The target is an Immunity protein 35 domain-containing protein from Flavobacteriales.

Target sequence: MNLTEKEAIELGLKIMKDISFLFDESDNIIAVYTDKSETKVISNNSWLVGFPYGKEDYGRNVGANLIIDDELKKGIDISFRNGSITLGYDEEKDKYFVAKKFP

Starting minibinder: MKSKDWLYKLLEAGEGITKNSIKKGQVILNYLIKNPQNAKIFRKKLEKQVAKLAKEHPSEEIEKIKEAIERNDLMKAFTRFEYYKLKLNQ

Folding the sequences together gives this model.
């Protein structure tokens, strides 16, 4: 584990700000650490950071889930109910950007 | 955390359910079900838990949860199931 929970959340907030991804700031941000061996979905151990986003029958949605690679200390992608974003990183500007959007 | 631990923790007993625990479950589940095998296992476990709760608390909400499962909308099914349990414990 290279990033702490606090550091993962702080990086996540920076990423969402850099790409202007709006979410419900009045609600909790959730961070969960995952091992690459558990699901066969990720390349490295990662933080999953959930941002309150969207609506559901109870006025809540599943959110926008950011994957932060803990070994690289970099945001990888964001997944939400009806789409996803692949992140790029500009090292010179220290700024994330939307590299690809689906759909 | 080991893969079986995730499945067990997502469907913990109704005691201790909070809005925060539901949000944690949503984050984990969204990631977990990207793997089809995990989704299949989770669906089966959710069906069992819903059936158990339905015996004690039949309601229109139970039917909506079952409908979400039938459509394989596991995130919606999980979310509705957990919030229903939270409501019942209040």
């Amino acid at each position: 584990m290279n990033l702490t929970e606090k550091e993962a959340i702080e990086l996540g907030l920076k990423i969402m700000k850099d790409i202007s991804f709006l979410f419900d700031e009045s609600d909790n941000i959730i961070a969960v650490y995952t091992d690459k061996s558990e699901t066969k979905v990720i390349s490295n151990n990662s933080w999953l950071v959930g941002f309150p986003y969207g609506k559901e029958d109870y006025g809540r949605n599943v959110g926008a889930n950011l994957i932060i690679d803990d070994e690289l200390k970099k945001g990888i992608d964001i997944s939400f109910r009806n789409g996803s974003i692949t992140l790029g990183y500009d090292e010179e500007k220290d700024k994330y950007f939307v590299a690809k959007k689906f759909p | 955390m080991k893969s079986k631990d995730w499945l067990y923790k997502l469907l913990e007993a109704g005691e201790g359910i909070t809005k925060n625990s539901i949000k944690k479950g949503q984050v984990i589940l969204n990631y977990l079900i990207k793997n089809p095998q995990n989704a299949k296992i989770f669906r089966k476990k959710l069906e069992k838990q819903v059936a158990k709760l339905a015996k004690e608390h039949p309601s229109e909400e139970i039917e909506k949860i079952k409908e979400a499962i039938e459509r394989n909308d596991l995130m919606k099914a999980f979310t509705r199931f957990e919030y229903y349990k939270l409501k019942l414990n209040q």

Every structure here, and every gain, loss or tie in binding, is a computational estimate rather than a measurement.

## Step 1: W6F, Y31F, K76E

Introduced into the starting design, W6F, Y31F and K76E produce a predicted gain in binding. In helix 2, Phe31 keeps the tyrosine's contacts with target Thr39, Val41, Ile42 and Leu48 and adds Thr34 and Ile67, a largely hydrophobic patch. In helix 1, Phe6 gives up the tryptophan's hydrogen bond to target Glu38, which binder Lys2, Ser3 and Lys4 now engage. Glu76, in helix 5, only grazes the target. The credit cannot be divided, and all three mutations enter the running best.

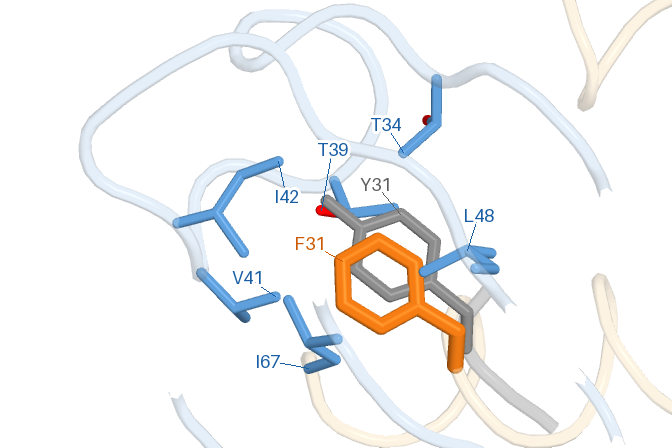
Y31F, with the old side chain in gray, the new one in orange, and target Thr34, Thr39, Val41, Ile42, Leu48 and Ile67 in blue. The close-ups each come from a single predicted structure, whose polar contacts are dashed; the description keeps to bonds found in a majority of the models.

## Step 2: K2Y, R80K, Y83F

In terms of predicted binding, K2Y, R80K and Y83F make the binder far inferior to the running best. Beforehand, Lys2 near the N-terminus rests against target Glu38, while Arg80 and Tyr83 in helix 5 meet target Tyr58 and Glu56. The variant cannot be placed reliably on the target, so the damaging change is unclear.

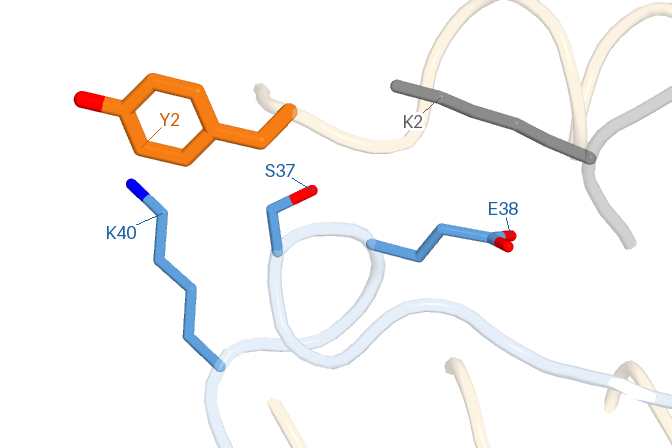
K2Y laid onto the earlier design's pose, near target Ser37, Glu38 and Lys40.

## Step 3: D73Y

If we introduce D73Y, we see much looser predicted binding. Asp73, in a binder loop, forms a salt bridge with target Arg81, which a bulky, neutral tyrosine cannot reproduce. Losing that charge pair is a plausible cause, though there is no trustworthy model of the new complex to check.

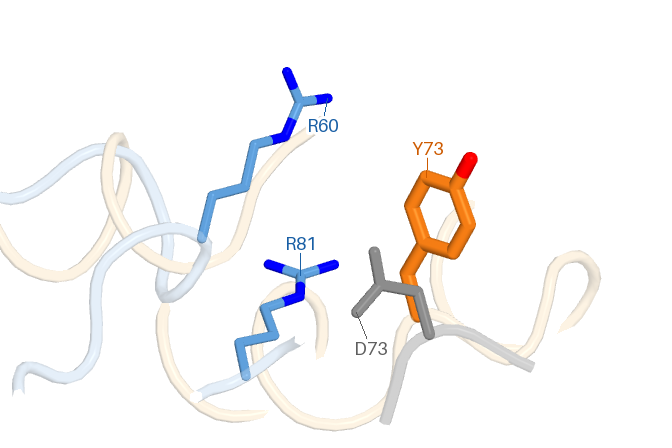
D73Y laid onto the earlier design's pose, near target Arg60 and Arg81.

## Step 4: S3N, V27Y, N38H

Following S3N, V27Y and N38H, the modelled complex is less stable. Binder Asn3 still hydrogen-bonds to target Thr34, and His38 in helix 3 stays peripheral. In helix 2, the larger Tyr27 keeps target Ile30 but trades Asn65 for Gly50. Binder Lys4 and Asn35 lose hydrogen bonds and Asp73 loses its salt bridge, suggesting that the mutations together shift how the binder sits.

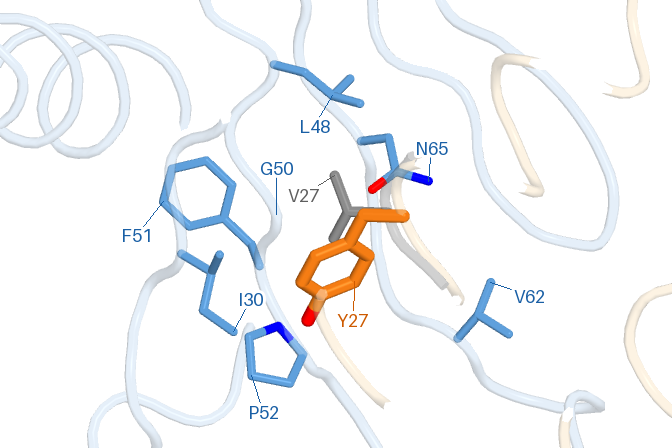
V27Y among target residues including Ile30, Leu48, Gly50 and Asn65.

## Step 5: L32T

L32T is expected to leave complex formation about the same. Leu32 in helix 2 only skims target Glu38 and Thr39, and the smaller threonine makes no lasting contact. Binder Phe31 shuffles its partners and Asn35 loses a hydrogen bond, apparently at little cost. The step 1 design remains the running best.

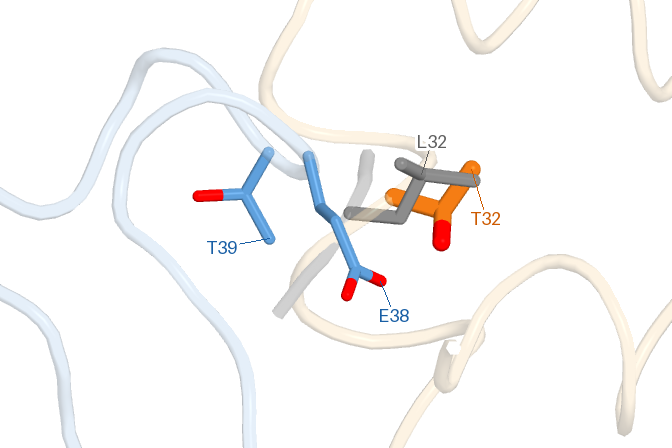
L32T beside target Glu38 and Thr39.

## Step 6: Q26R, K34S

For Q26R and K34S, both in helix 2, the prediction is that binding holds. Arg26 turns the glutamine's hydrogen bond with target Glu56 into a salt bridge, while binder position 34 stays marginal. An exposed charge pair competes with water, which may explain why nothing is gained. Neither mutation is kept.

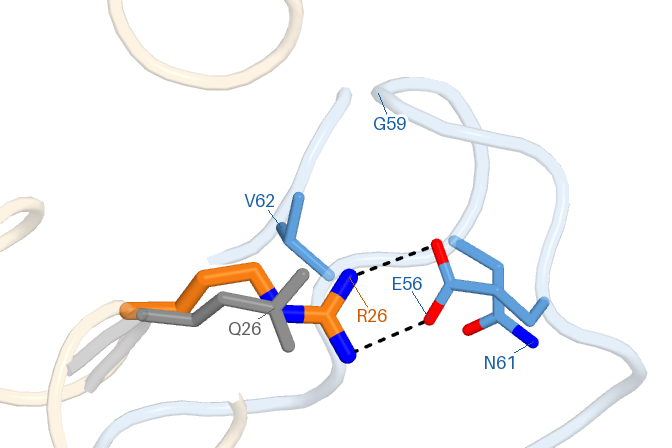
Q26R with target Glu56, Gly59, Asn61 and Val62.

## Step 7: R80F

Introduced into the running best, R80F produces a large loss in computed binding. Arg80 in helix 5 lies against target Tyr58, and with phenylalanine no convincing bound arrangement emerges. Arginine's flat, charged tip stacks well on aromatic rings. The site may need both features, since phenylalanine lacks the charge and the lysine of step 2 lacks the shape.

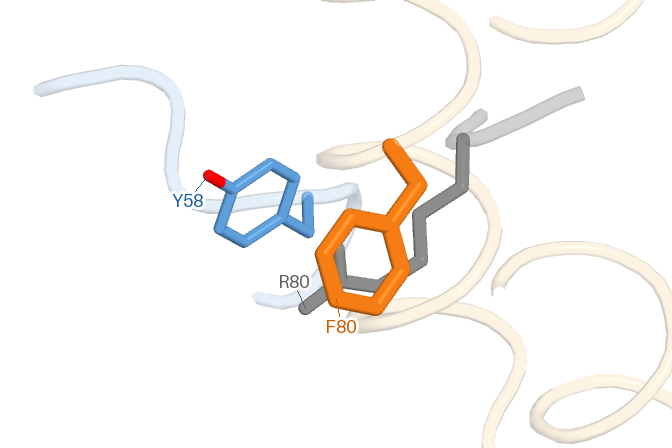
R80F laid onto the earlier design's pose, next to target Tyr58.

## Step 8: K23Y, F31D

K23Y and F31D, both in helix 2, make the binder inferior to the running best in predicted binding. Tyr23 loses the lysine's salt bridge to target Asp27 but reaches Gly50, Pro52 and the backbone of Phe51. Asp31 retains only target Leu48 from the phenylalanine's broad patch. A short, charged side chain in hydrophobic surroundings is the likelier culprit, although it is not tested alone.

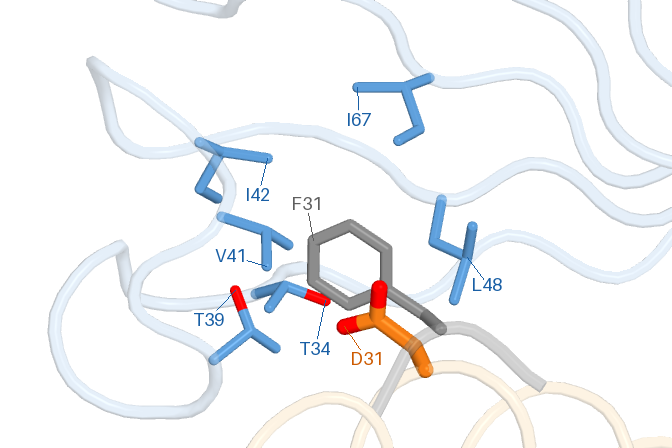
F31D facing target Thr34, Thr39, Val41, Ile42, Leu48 and Ile67.

## Step 9: K4L, K34A

If we introduce K4L and K34A, predicted binding stays steady. In helix 1, Leu4 keeps a hydrogen bond to target Glu38 through its backbone, which needs no particular side chain. Ala34 in helix 2 gives up only a glancing contact with target Ser79. Neither lysine seems essential, and the running best is unchanged.

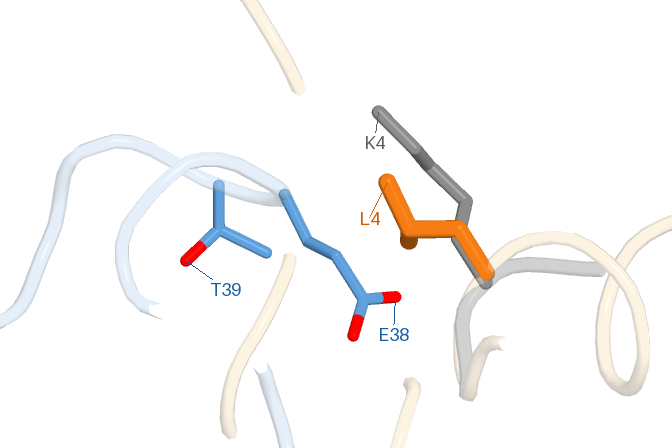
K4L beside target Glu38 and Thr39.

## Step 10: K2R, K23N, K24G

Following K2R, K23N and K24G, the complex is predicted to be far less stable. In the running best, Lys2 touches target Glu38, Lys23 pairs with Asp27, and Lys24 covers Ile30 and Val32. Glycine removes that last side chain and may also loosen helix 2, but the variant's placement is too uncertain to confirm a cause.

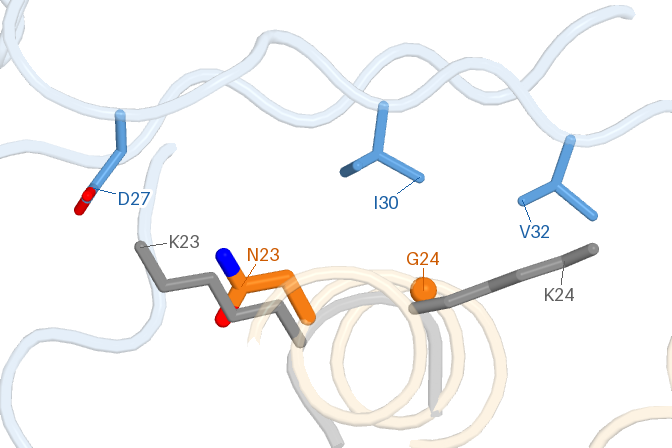
K23N and K24G with target Asp27, Ile30 and Val32.

## Step 11: S3D, K23A

S3D and K23A likely leave complex formation unaffected, according to the prediction. Asp3 in helix 1 keeps the hydrogen bond to target Thr34, though it brings a like charge close to Glu38. Ala23 in helix 2 loses the salt bridge to target Asp27 but still touches Ile30. That bridge looks dispensable, unless new packing by binder Val27, Asn30 and Glu76 compensates. Neither mutation is carried forward.

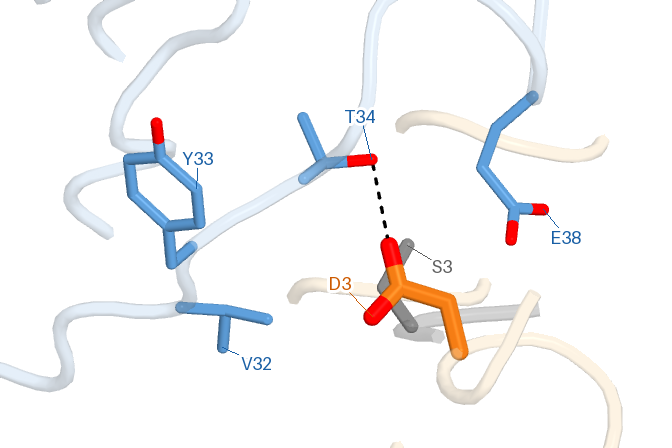
S3D with target Val32, Tyr33, Thr34 and Glu38.

## Step 12: K34E, E76M

For K34E and E76M, the computed consequence is that binding worsens sharply. Lys34 in helix 2 only brushes target Ser79, and Glu76 in helix 5 is just within reach of target Tyr58 and Arg60. The variant has no dependable docked structure, and such faint contacts do not explain the loss.

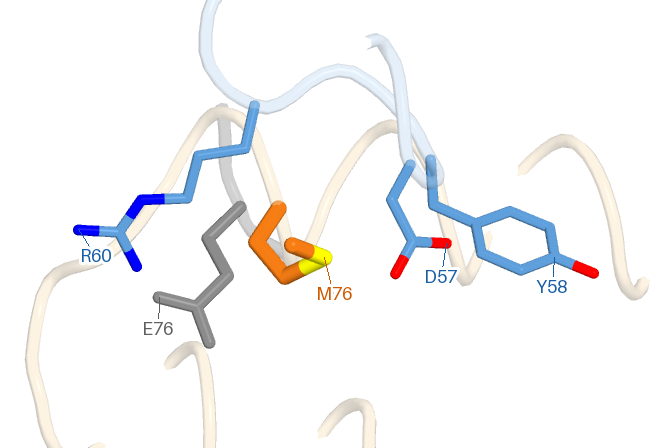
E76M near target Asp57, Tyr58 and Arg60.

## Step 13: F31H

Introduced into the running best, F31H produces a large predicted gain in binding. His31 in helix 2 covers less of the target than phenylalanine, keeping Thr39, Ile42 and Leu48, but it adds a hydrogen bond to Thr39. Nearby, binder Lys34 and Asn35 settle against target Val41 and Thr39. A compact ring that both packs and hydrogen-bonds seems to suit this hydrophobic patch with a polar rim. This variant becomes the running best.

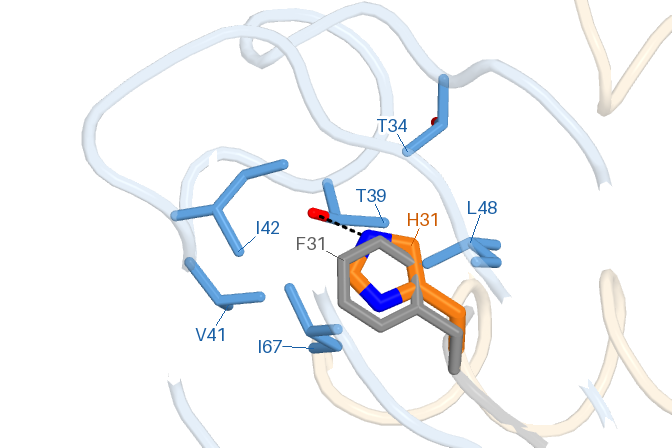
F31H among target Thr34, Thr39, Val41, Ile42, Leu48 and Ile67.

## Step 14: S3F

In modelled binding, S3F makes the binder far inferior to the running best. Ser3 in helix 1 hydrogen-bonds to target Thr34 and Glu38. Phenylalanine spreads onto target Val32, Thr39 and Leu48 but keeps only the backbone hydrogen bond to Glu38. Asparagine and aspartate both preserved the Thr34 bond, so its loss, or the ring's bulk, probably outweighs the extra packing.

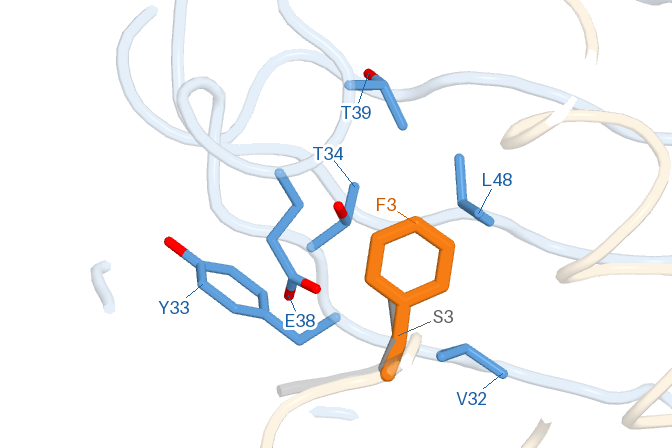
S3F with target Val32, Tyr33, Thr34, Glu38, Thr39 and Leu48.

## Step 15: N30F

If we introduce N30F, we can expect looser binding. In helix 2, Phe30 exchanges the asparagine's hydrogen bond to target Ser79 for packing against Val62, Asn65, Ser79 and Phe80. Next door, binder His31 loses its hydrogen bond to target Thr39 and its contact with Ile42. The new ring may gain its surface at its neighbor's expense.

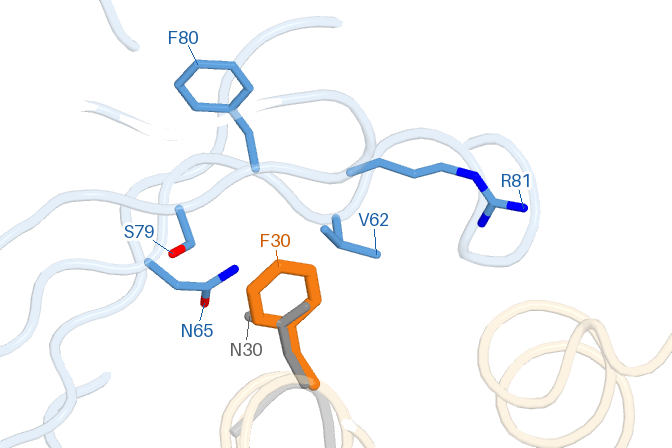
N30F with target Val62, Asn65, Ser79, Phe80 and Arg81.

## Step 16: H31F, N35R

Following H31F and N35R, the computed complex is much less stable. Binder Phe31 recovers its broad packing but cannot hydrogen-bond to target Thr39. In the loop after helix 2, Arg35 bonds to the backbone of target Lys40 instead of Thr39. Undoing step 13 could account for the loss by itself, so the arginine's effect is unknown.

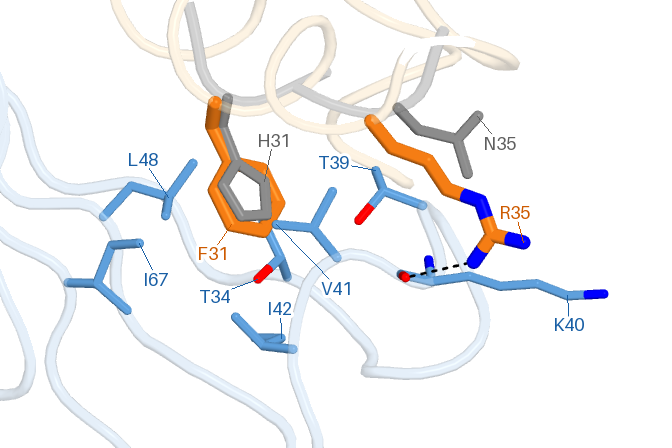
H31F and N35R with target residues including Thr39, Lys40, Ile42 and Leu48.

## Step 17: K23R, E76K

K23R and E76K are predicted to favor complex formation. In helix 2, Arg23 gives up the salt bridge to target Asp27, keeps Ile30, and adds contact with Pro52 and a hydrogen bond to the backbone of Asn28. Lys76 restores the starting residue in helix 5 and makes less contact with target Tyr58. Arginine's longer reach is an appealing explanation, but the mutations are not separated. Both join the running best.

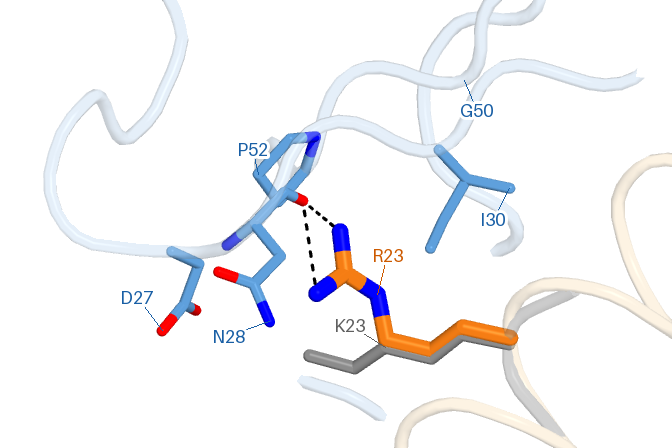
K23R with target Asp27, Asn28, Ile30, Gly50 and Pro52.

## Step 18: R23V, V27M, H31S

With R23V, V27M and H31S, all in helix 2, predicted binding worsens greatly. Val23 retains only target Ile30, and Ser31 loses the hydrogen bond to target Thr39 along with nearly all the ring's packing. Met27 extends to target Val49, Gly50 and Asn65, but any benefit seems swamped by the two shortened side chains.

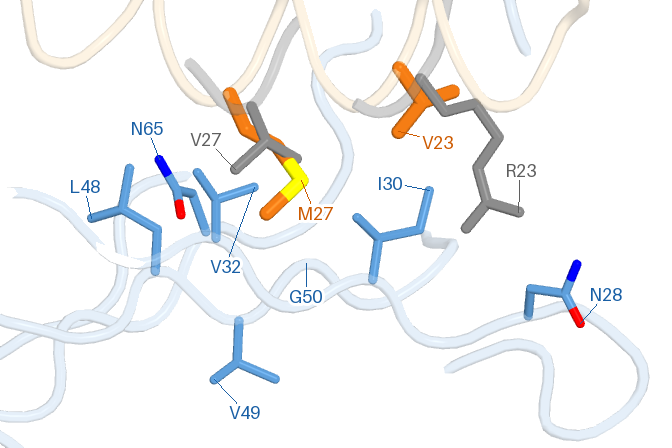
V27M and R23V with target residues including Asn28, Ile30, Leu48 and Asn65.

## Step 19: N20E, R23K, I28L

Introduced into the running best, N20E, R23K and I28L produce a large predicted loss in binding. All three lie in helix 2. Leu28 touches target Val32 just as isoleucine does, but Glu20 loses the asparagine's hydrogen bond to target Asn28, and Lys23 leaves that residue's backbone to pair with Asp27. Releasing target Asn28 may drive the loss, perhaps helped by a new negative charge near an acidic loop.

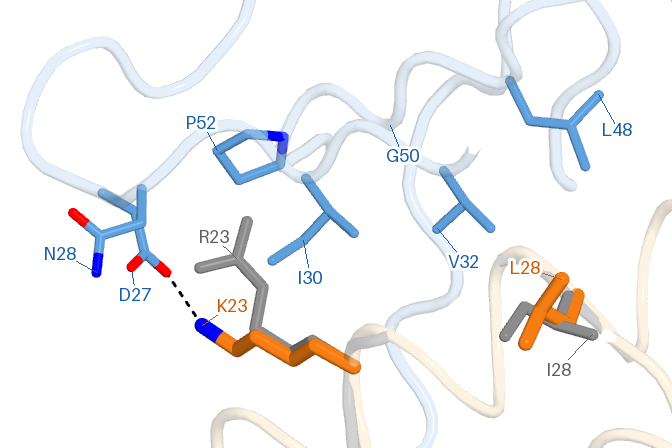
R23K and I28L with target residues including Asp27, Asn28, Ile30 and Val32.

## The resulting design

The best design overall comes from step 17. It differs from the start by W6F, K23R and Y31H, and is predicted to bind far better, with a confidently modelled interface.

Final sequence: MKSKDFLYKLLEAGEGITKNSIRKGQVILNHLIKNPQNAKIFRKKLEKQVAKLAKEHPSEEIEKIKEAIERNDLMKAFTRFEYYKLKLNQ

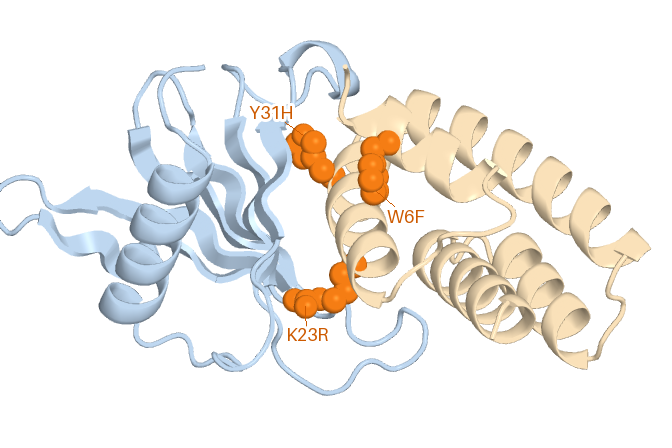
The whole final complex, with the target in pale blue, the binder in pale orange, and side chains that differ from the start as orange spheres.

## What this target wants

The predictions favor a binder whose helix 2 lays Lys24, Val27 and Ile28 across the hydrophobic strand surface of target Ile30, Val32 and Leu48, with hydrogen bonds on either side. The clearest preference is histidine at binder position 31, which packs while bonding to target Thr39. At the other end, binder Asn20 and Arg23 hold target Asn28, though their support comes only from combined mutations.

Around this core, the predictions favor a small polar residue at binder position 3 for target Thr34 and Glu38, and asparagine at 30 for target Ser79. They also favor keeping binder Arg80 against target Tyr58, and binder Asp73, which pairs with target Arg81 in an earlier model. Binder positions 4, 26 and 32 look more tolerant.

The changes to avoid are bulky aromatics at positions 3, 30, 73 and 80, and probably small or acidic residues at 31 and glycine at 24. In these models, extra hydrophobic contact does not pay when it displaces a well-placed hydrogen bond.